Antibody Fv design against a KSB1 peptidylprolyl isomerase

The surface this antibody Fv covers is built mostly from loops, with tyrosines, a proline and a helical methionine set among charged side chains. It belongs to a peptidylprolyl isomerase from a candidate division KSB1 bacterium. All structures and binding outcomes here are computed predictions, not assay results.

Target: MKPEADHIEVQHILIGFYGSLPGQSLNRPQSEAEALAKQVFEQAQQGADFDALVRQYSNDAYPGRYKLANAGVATTEGEYDRRMMVTGFGDVAFQLEVGEIGMAAYDPEKSKYGWHIIKRLQ

Starting design: VH: DVQLVESGGGLVQPGGSRKLSCAASGFTFSDSQMHWVRQAPEKGLEWVAYINRDGSKKYYADTVKGRFTISRDNPKNTLFLQMTSLRSEDTAMYYCARGRSPGVGYSGFMDVWGAGTTVTVSS VL: DIQLTQSPASLAVSLGQRVTISCRASESVDFFGQNFLQWYQQKPGQPPKLLIYAADFLESGVPARFSGSGSGTDFSLNIHPVEEDDIAMYFCQQNLEIPLTFGGGTKLEIK

Predicted complex (target, then binder):
Amino acid sequence: MKPEADHIEVQHILIGFYGSLPGQSLNRPQSEAEALAKQVFEQAQQGADFDALVRQYSNDAYPGRYKLANAGVATTEGEYDRRMMVTGFGDVAFQLEVGEIGMAAYDPEKSKYGWHIIKRLQ
Amino acid sequence: DVQLVESGGGLVQPGGSRKLSCAASGFTFSDSQMHWVRQAPEKGLEWVAYINRDGSKKYYADTVKGRFTISRDNPKNTLFLQMTSLRSEDTAMYYCARGRSPGVGYSGFMDVWGAGTTVTVSS
Amino acid sequence: DIQLTQSPASLAVSLGQRVTISCRASESVDFFGQNFLQWYQQKPGQPPKLLIYAADFLESGVPARFSGSGSGTDFSLNIHPVEEDDIAMYFCQQNLEIPLTFGGGTKLEIK
Repeated sequence: MKPEADHIEVQHILIGFYGSLPGQSLNRPQSEAEALAKQVFEQAQQGADFDALVRQYSNDAYPGRYKLANAGVATTEGEYDRRMMVTGFGDVAFQLEVGEIGMAAYDPEKSKYGWHIIKRLQ
Repeated sequence: DVQLVESGGGLVQPGGSRKLSCAASGFTFSDSQMHWVRQAPEKGLEWVAYINRDGSKKYYADTVKGRFTISRDNPKNTLFLQMTSLRSEDTAMYYCARGRSPGVGYSGFMDVWGAGTTVTVSS
Repeated sequence: DIQLTQSPASLAVSLGQRVTISCRASESVDFFGQNFLQWYQQKPGQPPKLLIYAADFLESGVPARFSGSGSGTDFSLNIHPVEEDDIAMYFCQQNLEIPLTFGGGTKLEIK
């Protein structure tokens, strides 16, 4: 088990589906979102320009970059508490090495918005 | 230091027009969603308008829809509110505010506010 | 539209006491366990200042004597111990749906 940093910065691609995001009308069914997320994750792991993938695919607002403070760590300006993100997001993000890419798969309890493809920037 | 400074308020007659400006500094303006919020004298806060980082999405309160236009000039770090067909109920302090969204959706919450500029609509 | 009802409209308390301000939403502001509700403080002659976001997350630089709680439709802002610097209006605000809406405000005074 890798010790977690107190502060990280990440960028992510959110792949949502019909009904998964507040304020958005997405037409793709859940099965298509899963297939798309796996395709985009493979492209990212093969070295595709991650920022370009965010622009092309993410259902979150560009650039999708977040400074996070770990649970119990005081936030600084511009940071979010890790617990503000869905549990699955934090569990992946805080286990990444800098430059590493991981995925928080959709889970109705732990990652309710869909798939998050996450790159640790710092 | 993050700072928002509103200007362009003043006295205006009913049916008149006015354009408010909000000058931003201390942060990357082009990466931020922005809001206008107003507060009538001795009243609460009323959200007026939202604009996303590149201006491709704009939302308005029903009370101002069709009369007010939010816009931004990212190279100049400036947010605008064009007001037309002004009414006495538009009399308020107008605040610009920086939005912060925790990774979901278009609307956020206002983590930085300007000091405001007053618009008074009176005969 | 989601309406927010605050109570009480005003109150006066002694220094050092606990204050609880309520905000009730006409519809749930929960989306899959995250609450889209904020608290702002507005001191006399000043713009609003963010205190609490997402119901119970304290904004950076806000004293720990402020806390938020609640979920769904019922939310509270707690201040303990109350200090003179806390004389202000307090507003809740939801950002789940457009239009964004604020509560009517609660005026806190020190007696």

Numbering is sequential along each chain, not by an antibody scheme. Binder residues are marked VH or VL. Each step modifies the baseline, the best design so far, and is judged against it.

Step 1. The swaps are VL F31G/F36Y, both in CDR-L1. VL F31 lies against target S20, L21, P22 and Y113, while VL F36 just grazes P22. Predicted binding is weaker, and the baseline stands. The variant has no reliable pose. Losing the well-seated ring at VL 31 is a plausible cause, though the two swaps are not separated.

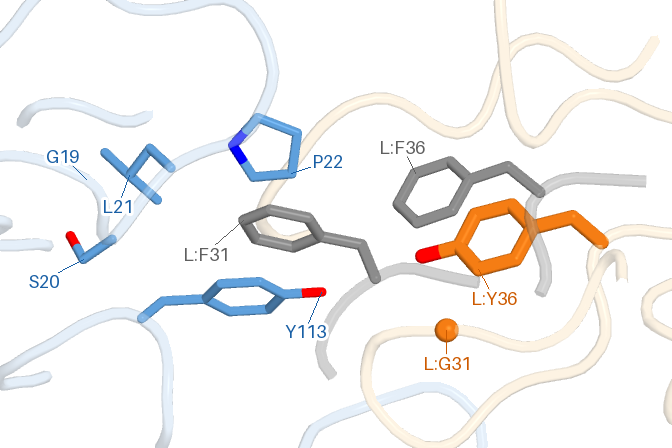
VL F31G/F36Y beside target S20, L21, P22 and Y113, with old side chains gray, new ones orange and target residues blue. Throughout, dashed lines are the polar contacts of just the one model drawn; the text counts only contacts that most of the models share.

Step 2. VH Y106T is paired with VL Y53F. The VH tyrosine, in CDR-H3, brushes target G23; the VL tyrosine, a framework residue, rests on target Y80 and M84. The pair is expected to hurt and is dropped. With no dependable structure, the cost could lie in the missing VH ring, the missing VL hydroxyl or both.

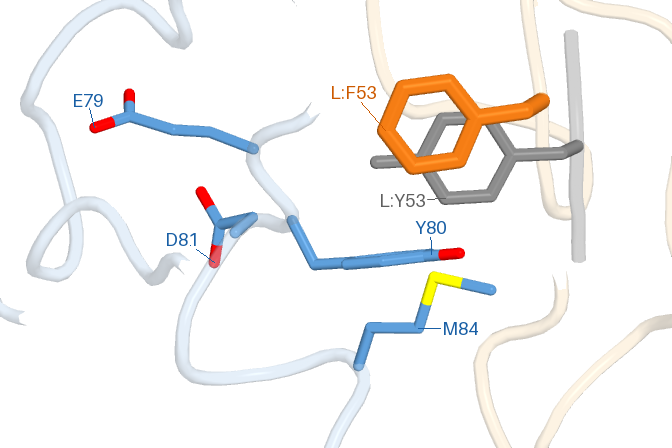
VL Y53F near target Y80, D81 and M84.

Step 3. VH S101N comes with VL Y53D. VH S101 has a backbone hydrogen bond to target Y80, which VL Y53 also touches, along with M84. By the model this variant is less likely to bind, so neither swap stays. Its placement is uncertain, but a carboxylate would probably suit that largely nonpolar patch poorly. The asparagine may also contribute.

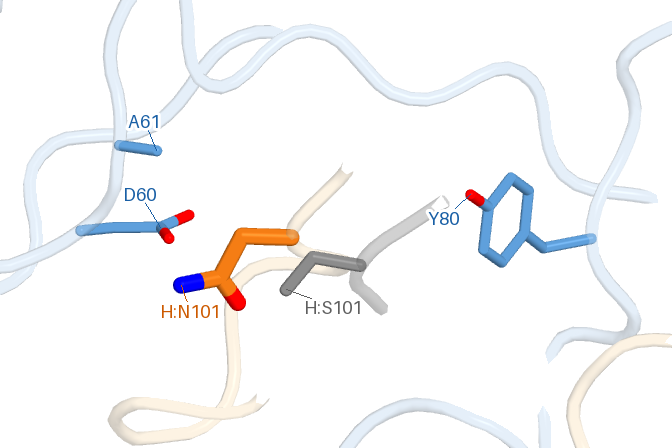
VH S101N with target D60, A61 and Y80.

Step 4. VL F31R, alone, replaces the ring lying on target S20, L21, P22 and Y113. Predicted binding weakens, and the phenylalanine is retained. No convincing pose emerges. Since arginine supplies bulk yet does not substitute, this site seems to favor a hydrophobic ring, which also fits the glycine in step 1.

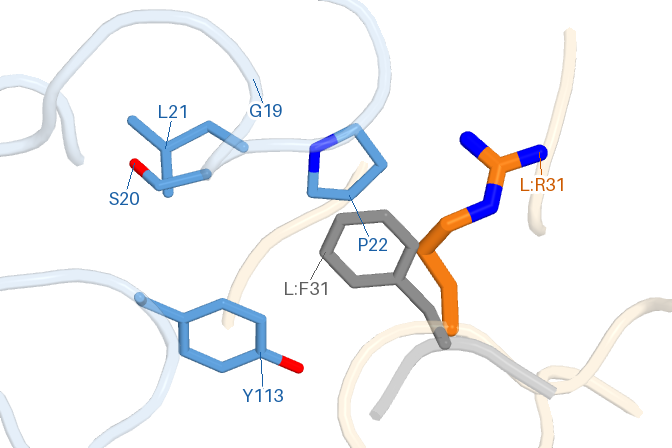
VL F31R against target S20, L21, P22 and Y113.

Step 5. This step combines VH P102V and VL F57D. The proline touches target M84, and the CDR-L2 phenylalanine spans target D81, R83 and M84. The combination is expected to hurt and is set aside. The complex cannot be modelled with confidence. Aspartate may give up packing on the methionine and repel target D81, while losing proline may loosen CDR-H3.

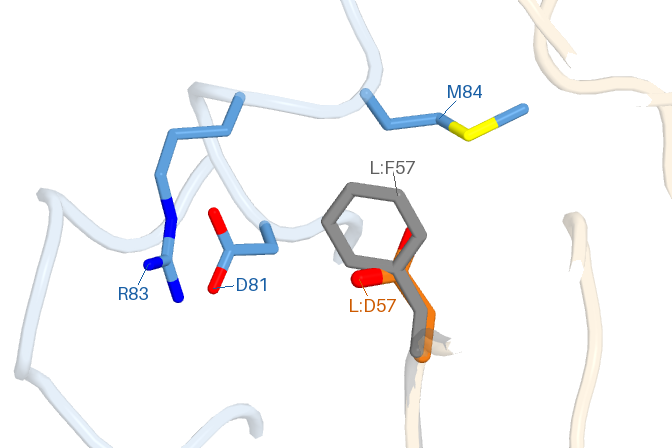
VL F57D, laid onto the earlier design's pose, beside target D81, R83 and M84.

Step 6. VH G103L adds a side chain in CDR-H3, where glycine offers only a backbone hydrogen bond to target Y66. Predicted binding is stronger, and this becomes the baseline. The leucine settles among target H12, Y66, M85 and Y113, apparently filling a largely hydrophobic pocket that glycine leaves empty.

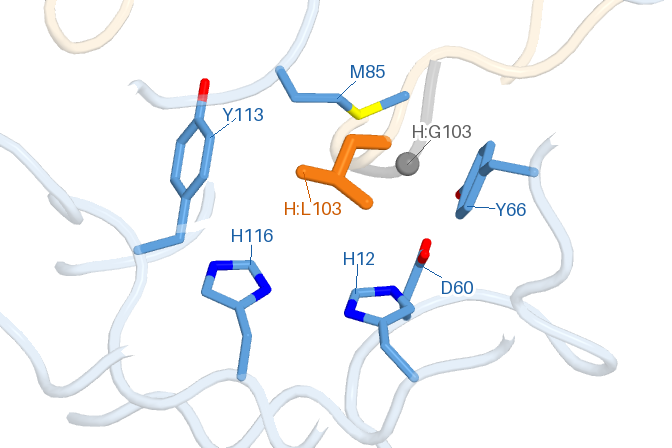
VH G103L among target H12, Y66, M85 and Y113.

Step 7. VL F32L changes a CDR-L1 residue that contacts target S20, K112 and Y113 and has a backbone hydrogen bond to K112. Predicted binding is essentially unchanged, as is the baseline. Leucine keeps the hydrogen bond and the packing on K112 and Y113 but leaves S20; elsewhere, VH F109 meets target Y80. The ring at VL 32 looks dispensable.

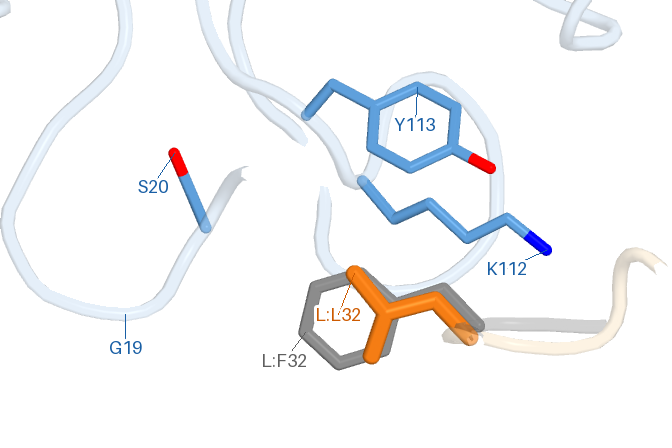
VL F32L next to target S20, K112 and Y113.

Step 8. VL F57V puts a small branched side chain where the ring covers target D81, R83 and M84. The model makes this variant far less likely to bind, and it is discarded. There is no trustworthy pose, but valine is probably too short to cover that surface. Hydrophobicity alone seems insufficient here.

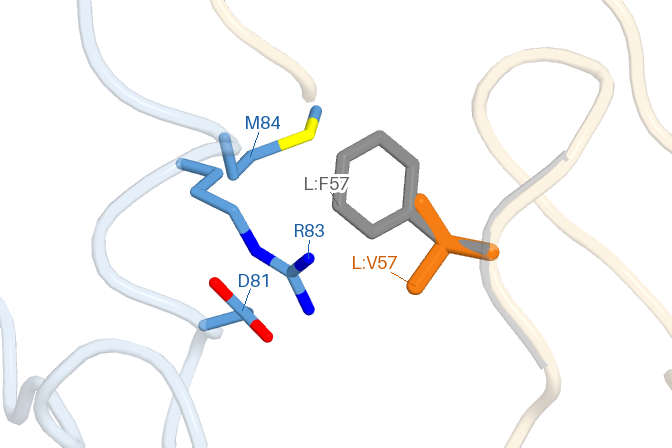
VL F57V, placed on the earlier design's pose, with target D81, R83 and M84.

Step 9. VH Y106R replaces the tyrosine that now rests on target G23. The swap is expected to hurt, so the tyrosine stays. The new contacts are uncertain. A flat ring may lie especially well on the exposed backbone of a glycine, which would also fit the threonine in step 2.

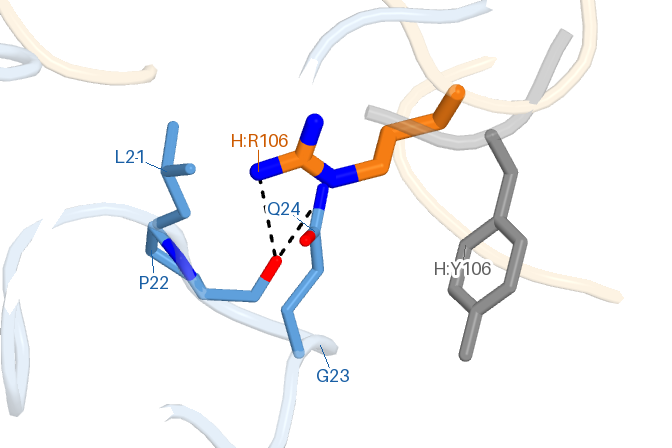
VH Y106R by target P22, G23 and Q24.

Step 10. VL F31N/F57V exchanges both the ring on target S20, L21, P22 and Y113 and the ring on target D81, R83 and M84. Predicted binding is much weaker, and the baseline holds. Again the model finds no firm placement. VL F57V causes a large loss by itself, so the asparagine's share cannot be judged.

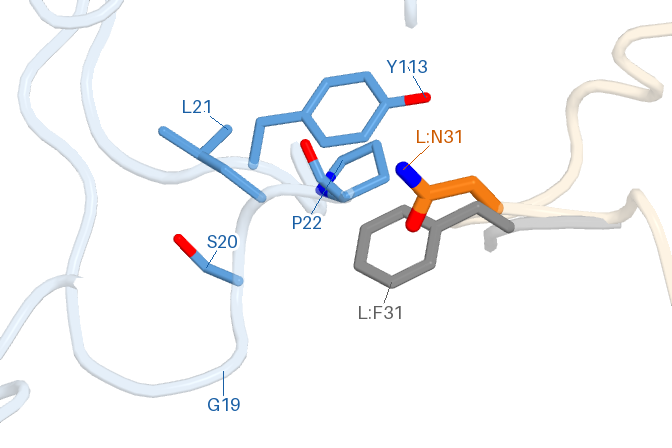
VL F31N, overlaid on the earlier design's pose, near target S20, L21, P22 and Y113.

Step 11. VL F32K introduces a positive charge where phenylalanine meets target S20, K112 and Y113. This design is more likely to bind, by the model, and takes over as the baseline. Lysine keeps those contacts and the backbone hydrogen bond to K112, so the contacts do not explain the gain. Perhaps its aliphatic stem does the packing while its amine stays solvated.

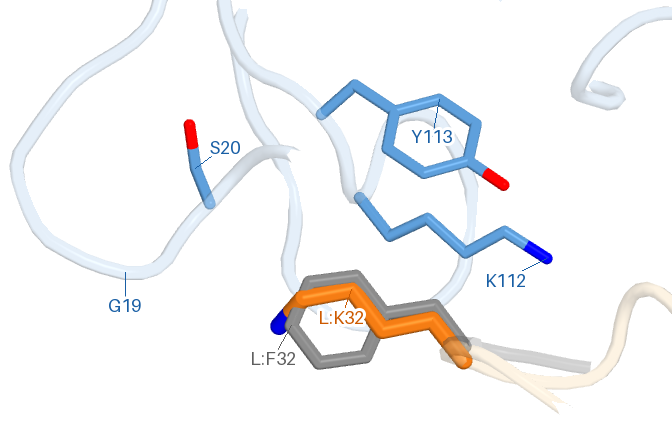
VL F32K alongside target S20, K112 and Y113.

Step 12. The swaps are VH R53Y/V104G. VH R53, in CDR-H2, leans on target Y62 and sits close to target R55; VH V104 touches target L21 and P22. Predicted binding is much stronger, and both are carried forward. The tyrosine still meets Y62, while the glycine only skims target P22 and D60. VL K32 gains a hydrogen bond to the backbone of target K112 and loses contact with Y113. Relief of arginine–arginine repulsion is a likely contributor, though glycine may also let CDR-H3 settle differently, and neither swap is tested alone.

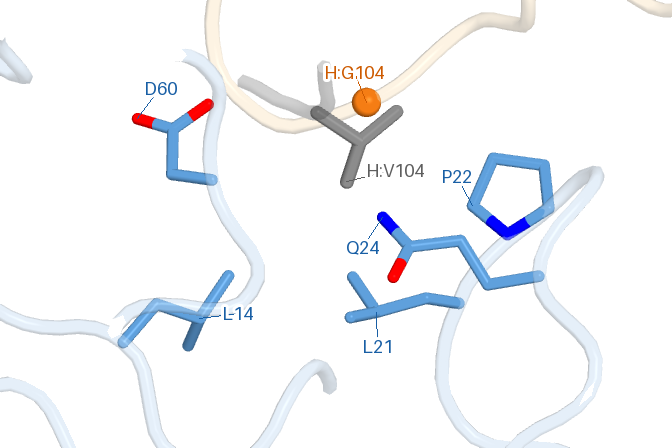
VH V104G near target L21, P22 and D60.

Step 13. VH G105V accompanies VL Y53H. The glycine scarcely reaches target P22, and the tyrosine lies on target Y80 and M84. Together they make little difference to predicted binding and are not adopted. Valine finds no stable contact, while histidine keeps the tyrosine's partners. VL K32 trades its new hydrogen bond for contact with target Y113, and VH L103 loses target M85. A polar ring may be adequate at VL 53, although every swap there comes with another.

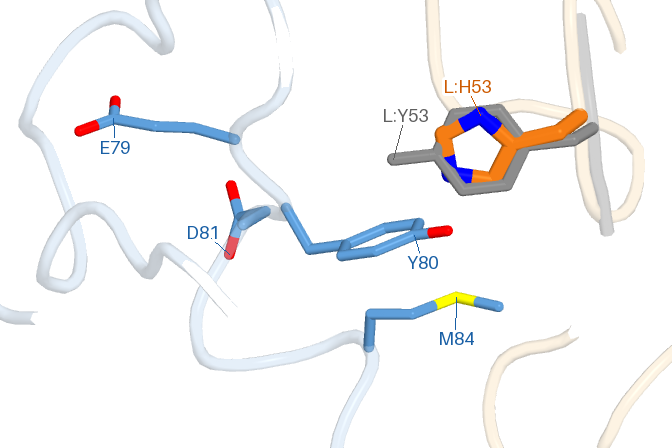
VL Y53H beside target Y80, D81 and M84.

Step 14. VH L103M is combined with VL F57W. The leucine contacts target M85 and Y113, with backbone hydrogen bonds to D60 and Y66; the phenylalanine covers target D81, R83 and M84. The pair is expected to help and enters the baseline. Methionine lies against target H12, F89, Y113 and H116, without those hydrogen bonds. Tryptophan keeps the old ring's partners, and VH P102 loses target M84. The flexible methionine may reach deeper and the indole may cover more surface, but the credit cannot be divided.

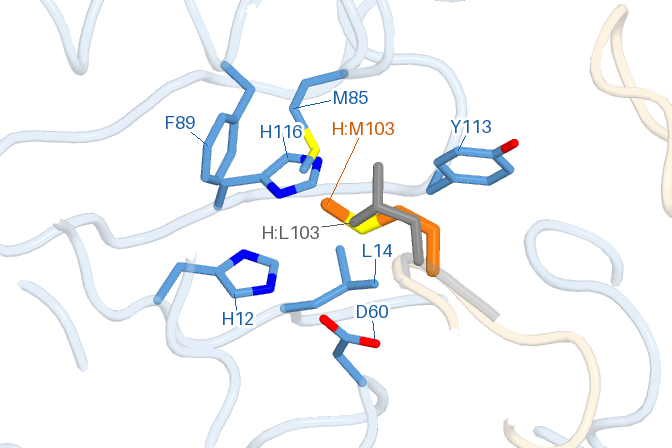
VH L103M among target H12, F89, Y113 and H116.

Step 15. VH F109L alters a CDR-H3 ring now touching target M84. The variant is about as likely to bind, by the model, so the baseline remains. Leucine makes only glancing contact with target Y80, while VH M103 picks up target Y66 and VL L96 picks up target P22. These gains may offset the loss, or the ring may contribute little.

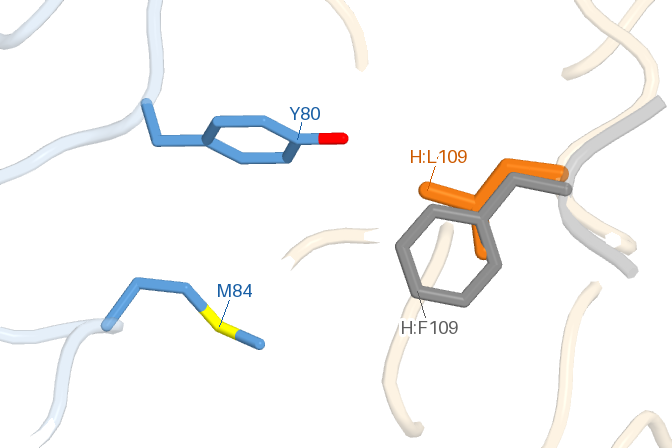
VH F109L with target Y80 and M84.

Step 16. VL S60A removes a CDR-L2 hydroxyl that hydrogen bonds to the backbone of target E77. Predicted binding hardly moves, and serine is kept. Alanine lightly brushes target T76 and E77. The bond is probably worth little because water can replace it.

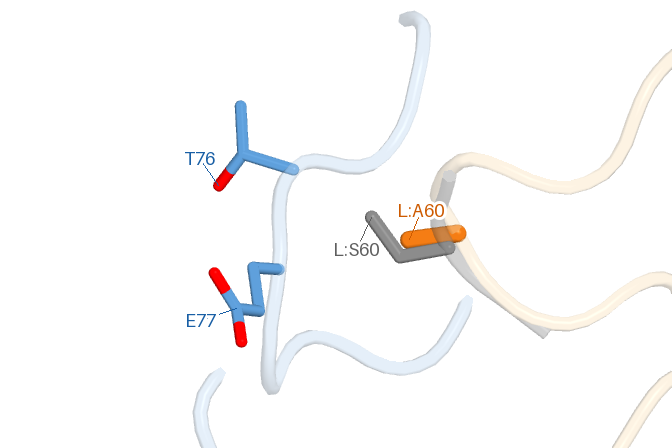
VL S60A next to target T76 and E77.

The best design overall comes from step 14 and carries VH R53Y/G103M/V104G and VL F32K/F57W. Its interface is confidently modelled, and its predicted binding is much stronger than that of the starting design.

Final design: VH: DVQLVESGGGLVQPGGSRKLSCAASGFTFSDSQMHWVRQAPEKGLEWVAYINYDGSKKYYADTVKGRFTISRDNPKNTLFLQMTSLRSEDTAMYYCARGRSPMGGYSGFMDVWGAGTTVTVSS VL: DIQLTQSPASLAVSLGQRVTISCRASESVDFKGQNFLQWYQQKPGQPPKLLIYAADWLESGVPARFSGSGSGTDFSLNIHPVEEDDIAMYFCQQNLEIPLTFGGGTKLEIK

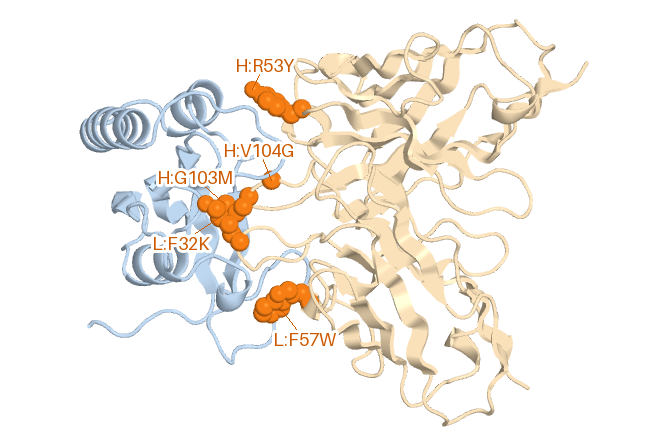
The whole final complex, with the target pale blue, the binder pale orange and side chains that differ from the start as orange spheres.

Against this target, the predictions favor a long hydrophobic side chain at VH 103, in the pocket by target H12 and Y113, flanked by aromatic rings. These are phenylalanine at VL 31 on the target's S20–P22 loop, phenylalanine or tryptophan at VL 57 over target D81, R83 and M84, and tyrosine at VH 106 on target G23. Tyrosine, or perhaps histidine, suits VL 53 against target Y80 and M84. Lysine is preferred at VL 32, and an uncharged tyrosine at VH 53 is favored together with glycine at VH 104. VH 109 and VL 60 tolerate the smaller residues tried. The changes to avoid are shrinking VL 57, replacing the rings at VL 31 or VH 106 with arginine and, less certainly, putting aspartate near target M84 or a positive charge beside target R55.